Q: Which surface of the target does the binder cover?

A: It covers a helical face, neighbouring strands and nearby loops of a GNAT family N-acetyltransferase from Mammaliicoccus. All structures and binding changes here are computed predictions, not measurements.

Q: The target sequence is: MIEFKQIRDESTLYEISQMAAAYFKREDQSTKVAESLEFEAIKRSLAYEESVVFGALDNQKCIGFIWAKFDNKDNEVKVYNLFVSESYRNNKIAAKLKKKLETWAIDKGASSIVSTVHAQNKSMLHINESMGYETEKYIMRKHLF

The starting 68-residue minibinder is: NDDDSEEEIKKIKIIREIIKRIIQILDNSDGLDEDDIELIFYLLEDIVDILQGRDPDEKRIWNRVQED

The two are predicted to dock like this:
Amino acid sequence: MIEFKQIRDESTLYEISQMAAAYFKREDQSTKVAESLEFEAIKRSLAYEESVVFGALDNQKCIGFIWAKFDNKDNEVKVYNLFVSESYRNNKIAAKLKKKLETWAIDKGASSIVSTVHAQNKSMLHINESMGYETEKYIMRKHLF
Amino acid sequence: NDDDSEEEIKKIKIIREIIKRIIQILDNSDGLDEDDIELIFYLLEDIVDILQGRDPDEKRIWNRVQED
Repeated sequence: MIEFKQIRDESTLYEISQMAAAYFKREDQSTKVAESLEFEAIKRSLAYEESVVFGALDNQKCIGFIWAKFDNKDNEVKVYNLFVSESYRNNKIAAKLKKKLETWAIDKGASSIVSTVHAQNKSMLHINESMGYETEKYIMRKHLF
Repeated sequence: NDDDSEEEIKKIKIIREIIKRIIQILDNSDGLDEDDIELIFYLLEDIVDILQGRDPDEKRIWNRVQED
């Protein structure tokens, strides 16, 4: 049974950082460096900013998370990272994490949630549309060769 | 004013935490290996971003949304 909860403890935050580094680090970046940078960034955000991390836990192991920040100046919540372990995908985990974030955002008084999705990520586009997100803009590139 | 002052205090606290981490790396090394130097470099970039009014997390982490 997968438990969804807000994550505050350093042990689980470090687990999240390792997961993010493994998937998102640059190819020329040391894994150790990437893990440390993710960990430092998420810790200081939670300590000093209006931000939140929700995790999906399977037998106390984090298998997915969402990290977001509330910007009270623009009255919006912005998603900074969302990841679900490959073996757990297509089990509505991302949608459940985004639902937890939606409740948090409403409690903060946010008027919107902003999420940037790669155009090729059709699964996440579908999840967002089913949850009421609307496309705001496109970034388009023409390759000259 | 009080809101602007609170934001500056938050920036100062974040910069202090980053500096503490850099000092910890320097204190715990038998010498700076390549990973230590790389990590310090990126932590210093985070400080520069904050001092220039930017969010250092946006350059590394935003737009990282993955589920298939």

How is it arranged?

A: Helices 1 and 2 lie on the helical face, while helix 3 and the tail reach the strands. Each step makes swaps in the template, the best binder so far.

Q: Does D57P/Q66S gain or lose affinity?

A: It loses predicted affinity. In helix 3, Asp57 forms salt bridges with target Arg44 and Lys69; in the tail, Gln66 hydrogen-bonds to target Tyr23, Leu82 and Val84. Neither replacement holds a stable contact, and the binder shifts.

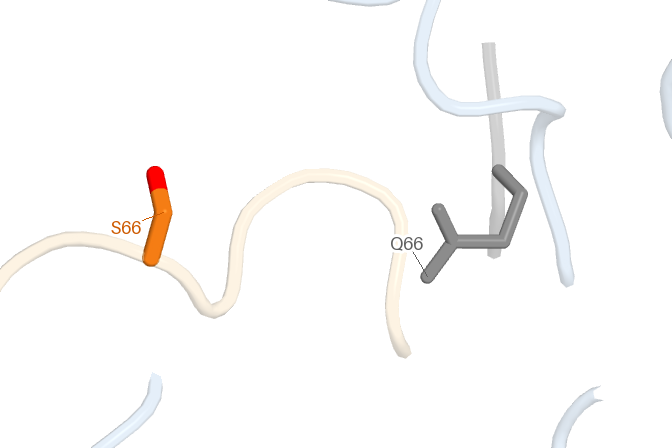
Q66S, with the old binder overlaid on the new pose, the old side chain gray and the new orange; target residues, otherwise blue, are too distant to appear. Throughout, dashed lines are the polar contacts of just the one model drawn; the text goes by what most predictions agree on, which may be fewer bonds.

Q: What is your best estimate for I14D/D35I/E38L/D68Y?

A: Binding weakens greatly, by this estimate. No reliable pose emerges, so new contacts are unknown. Possible costs include placing charge where Ile14 meets target Tyr48 and Glu49, and removing Asp68's salt bridge to target Arg89.

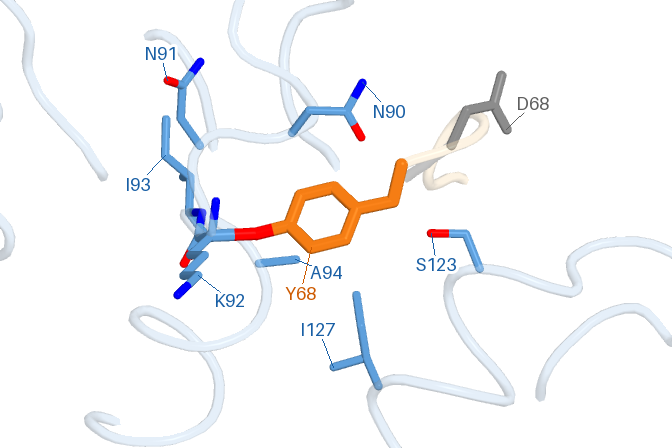
D68Y near target Asn90, Lys92 and Ile127.

Q: Should I14M/D57Q be avoided?

A: Yes, predicted binding drops. In helix 1, Met14 keeps target Tyr48 but loses Arg44 and Glu49. Uncharged Gln57 trades its salt bridges for a hydrogen bond to target Lys69. Either loss could matter.

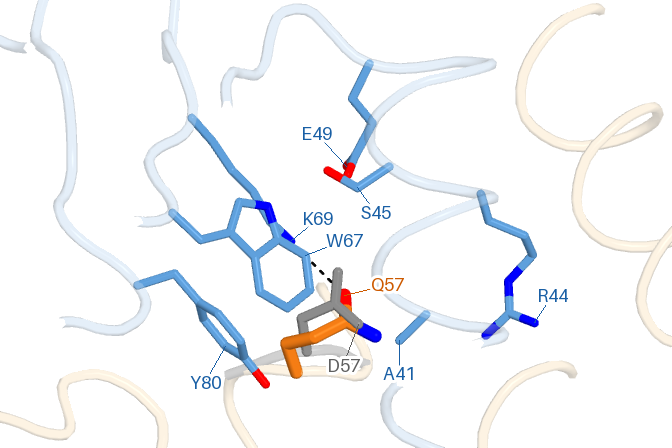
D57Q near target Arg44, Trp67, Lys69 and Tyr80.

Q: Does E38D/E67Y retain less affinity than the template?

A: No, it is predicted to retain about the same. The shorter Asp38 in helix 2 only grazes target Val33. Tail residue 67 exchanges packing against target Val84 and Ala94 for Asn121 and Met124, perhaps an even trade.

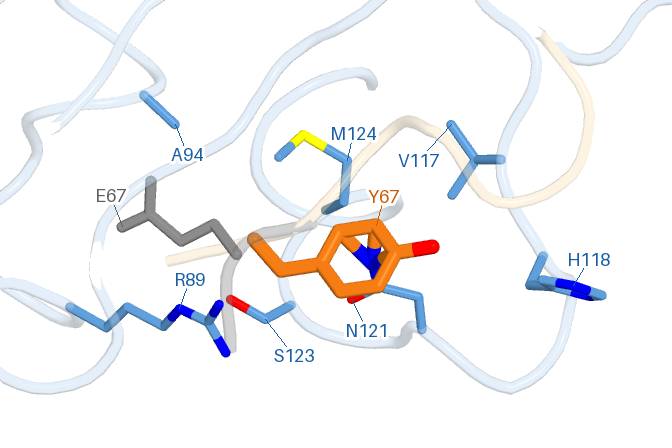
E67Y near target Arg89, Asn121 and Met124.

Q: Would ordering D57L/I61A give me a better binder?

A: No, an equivalent one is expected. Leu57 gives up the salt bridges but still rests against target Trp67 and Tyr80, while Ala61 keeps only Tyr80. Nonpolar packing and relief from repulsion by target Glu49 may compensate.

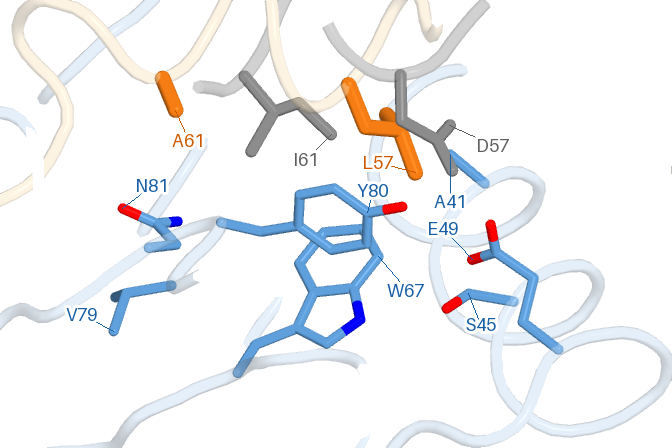
D57L/I61A near target Glu49, Trp67 and Tyr80.

Q: Is binding enhanced by K10R/Q66H?

A: No, modelled binding is essentially unaltered. In helix 1, Arg10 hydrogen-bonds to the backbone of target Tyr48, a residue Lys10 hardly reaches. His66 exchanges glutamine's contacts for a backbone bond to target Asn121. Gains and losses may cancel.

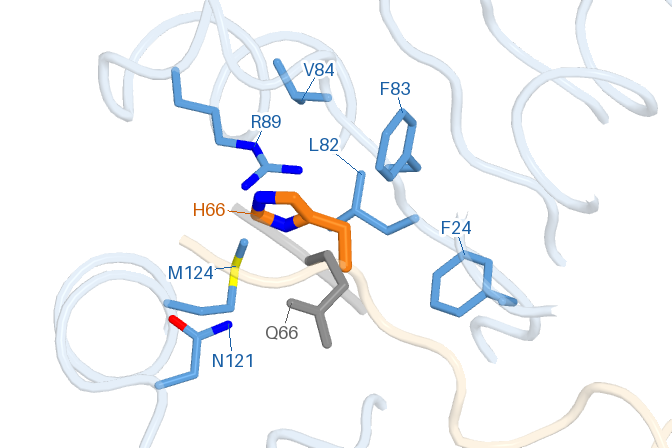
Q66H near target Leu82, Phe83 and Asn121.

Q: Tell me whether R21L/D35S/D46G/E58V gains or loses affinity.

A: It loses a great deal of predicted affinity, and the binder cannot be placed reliably. The swaps remove charges that pair with target Glu40, Arg44 and Lys78, and glycine may loosen helix 2, but no single cause is isolated.

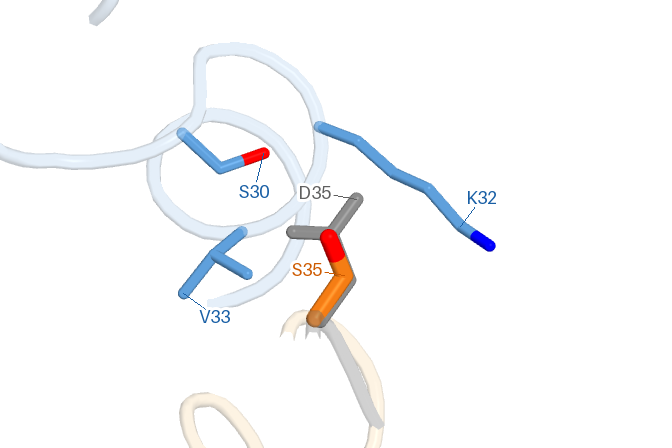
D35S overlaid on the earlier pose, near target Ser30, Lys32 and Val33.

Q: Does I14Y/I18V/R60K/E67Y strengthen, weaken or preserve binding?

A: It weakens it, by this estimate. Tyr14 loses contact with target Glu49, and Tyr67 merely brushes the surface Glu67 occupies. Lys60 gains packing against target Trp67, but binder Glu58 loses its salt bridge to target Lys78.

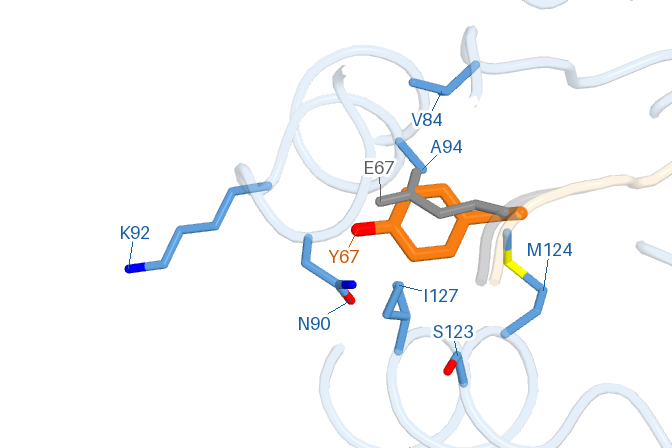
E67Y near target Val84, Ala94 and Met124.

Q: Should I steer clear of I14L/L43F/E67D/D68N?

A: No, it boosts predicted binding and becomes the template. The pose shifts, and the tail finds new partners. Asp67 leaves the area around target Val84, forming a salt bridge with Lys98 and hydrogen bonds with Ser115, Thr116 and Asn128. Asn68 gives up the salt bridge to target Arg89 but lies against Tyr23, Phe24 and Phe83 and pairs backbones with Leu82.

On the helical face, the larger Phe43 also reaches target Glu40, and Leu14 keeps target Arg44 and Tyr48. The tail's polar network is a plausible cause, though the swaps come together.

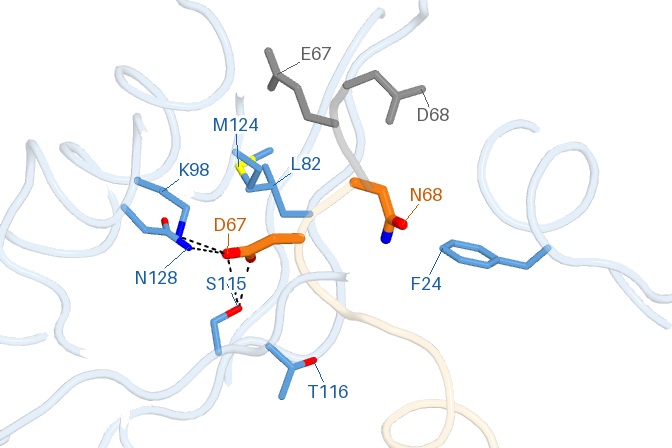
E67D/D68N near target Phe24, Lys98 and Thr116, with the old binder overlaid on the new pose.

Q: Does I61A/Q66T hold less affinity than this template?

A: No, about the same is predicted. Ala61 loses target Trp67, and Thr66 loses glutamine's bonds to target Leu82 and Thr116. As the pose shifts, binder Val65 picks up target Leu82 and Asn121, possibly offsetting this.

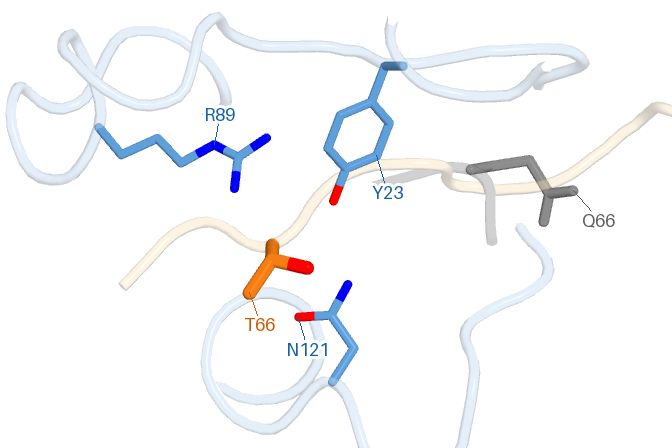
Q66T near target Tyr23, Arg89 and Asn121, with the old binder overlaid on the new pose.

Q: Would E7Y/R21H/D57E/I61S be a better binder to order?

A: No, a worse one is expected. Tyr7 and His21 forfeit salt bridges to target Lys73 and Glu40, and Ser61 loses target Trp67. Glu57 keeps the bridges aspartate makes, but the binder shifts.

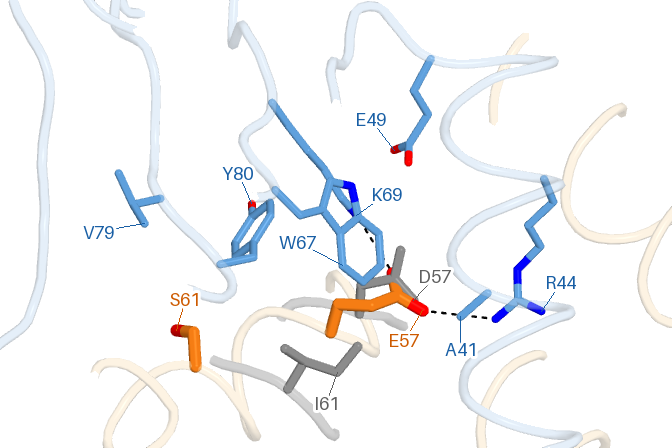
D57E/I61S near target Arg44, Trp67, Lys69 and Tyr80.

Q: Does K13E/E38K enhance binding?

A: No, computed binding is essentially unaltered. Residue 13 leans on target Tyr48 with either charge. Lys38 loses glutamate's salt bridge to target Arg26, suggesting that pairing is dispensable.

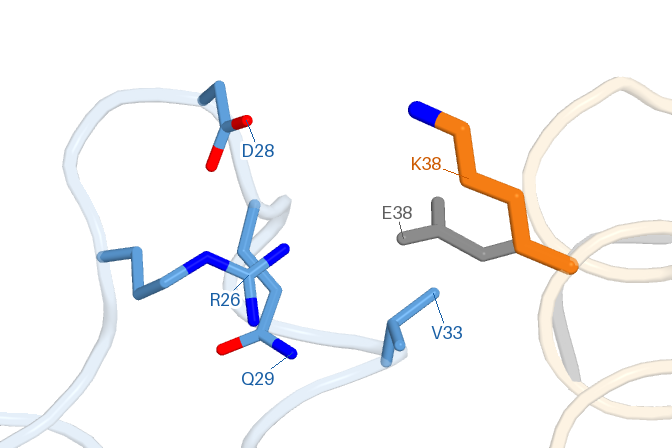
E38K near target Arg26, Asp28 and Val33.

Q: Does V65G/Q66T gain or lose affinity?

A: It gains predicted affinity and becomes the template. Gly65 sheds valine's packing against target Val117 and His118, while Thr66 keeps the backbone bonds to target Leu82 and Thr116. Binder Arg64 and Asn68 gain hydrogen bonds to target His118 and Asn81, respectively. Since Q66T brings no gain alongside I61A, glycine's flexibility may help the tail settle, although it is never tried alone.

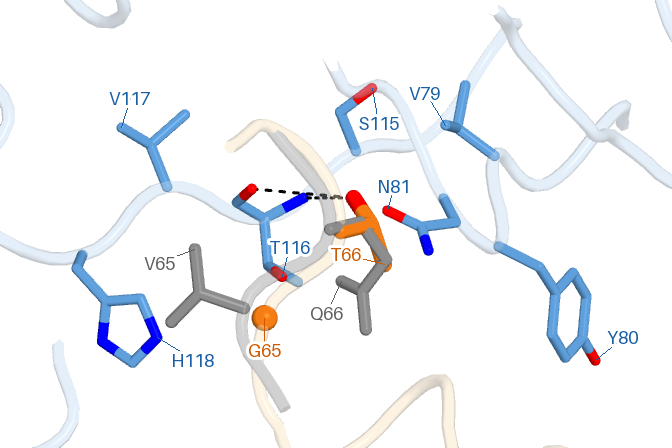
V65G/Q66T near target Tyr80, Thr116 and His118.

Q: How do you estimate D57V/I61L/W62M/N68H affects binding?

A: It weakens it, by this estimate. Val57 cannot form the salt bridges, Met62 loses tryptophan's contact with target Thr116, and His68 loses hydrogen bonds to target Asn81 and Arg89. Leu61 keeps isoleucine's partners.

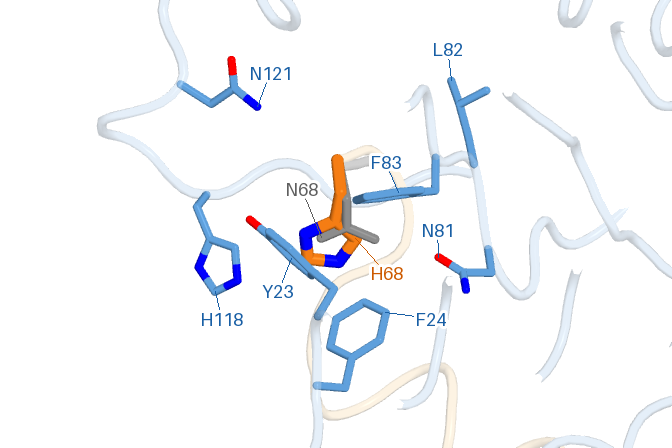
N68H near target Tyr23, Phe24 and Asn81.

Q: Should V48A/N63E be avoided?

A: Yes, modelled binding drops. Binder position 48 has no lasting target contact either way, and Glu63 only skims target His118, so direct contacts do not explain it. The effect may be indirect, as binder Ile61 loses target Trp67, and Trp62 loses target Lys78 and Tyr80.

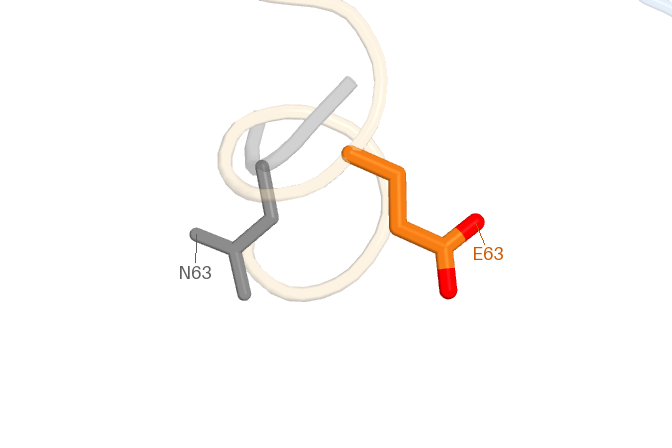
N63E, with the old binder overlaid on the new pose and no target residue close enough to draw.

Q: Does E17D/K20E retain less affinity than the template?

A: No, it is predicted to retain about the same. The shorter Asp17 loses its hydrogen bond to target Tyr48 but keeps the packing and escapes the like charge of target Glu40. Binder residue 20 makes no persistent contact in either form.

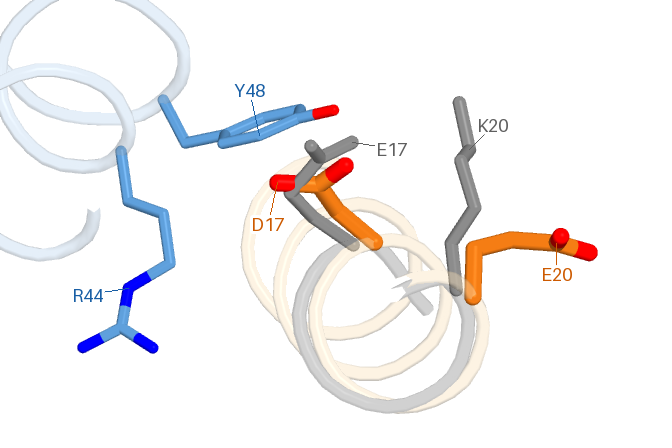
E17D/K20E near target Arg44 and Tyr48.

Q: Which design is best overall?

A: The one carrying I14L/L43F/V65G/Q66T/E67D/D68N, predicted to bind far better than the start, with a confidently modelled interface: NDDDSEEEIKKIKLIREIIKRIIQILDNSDGLDEDDIELIFYFLEDIVDILQGRDPDEKRIWNRGTDN

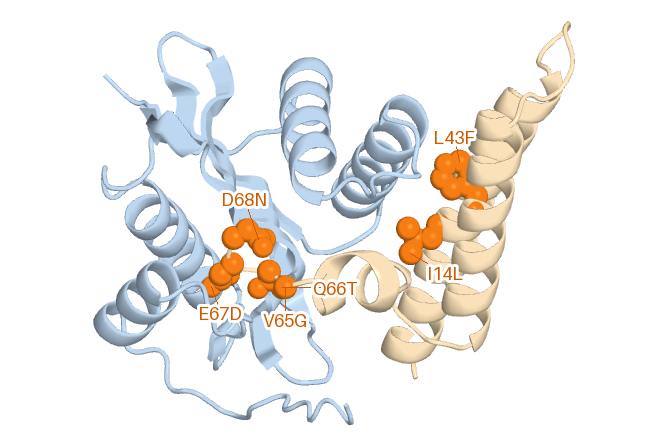
The final complex, target pale blue and binder pale orange, with side chains that differ from the start as orange spheres.

Q: What does this target want from a binder?

A: The predictions favor a tail of small and polar residues whose backbone pairs with target Leu82 and Thr116: flexible Gly65 beside Thr66, acidic Asp67 facing target Lys98, and neutral Asn68 against target Tyr23 and Phe24. These gains belong to combinations of swaps.

On the helical face, they favor nonpolar side chains at binder positions 14, 39 and 43, with basic Arg21 facing target Glu40 and acidic Asp46 facing target Arg44. On the strands, binder Ile61 and Trp62 cover target Tyr80, though alanine is tolerated at 61. Aspartate is the safer choice at 57, facing target Arg44 and Lys69; among its replacements, only leucine, paired with Ala61, holds level.

They disfavor removing several salt bridges across the helices at once, or loosening the packing of helix 3, which can follow even from swaps at positions with little target contact.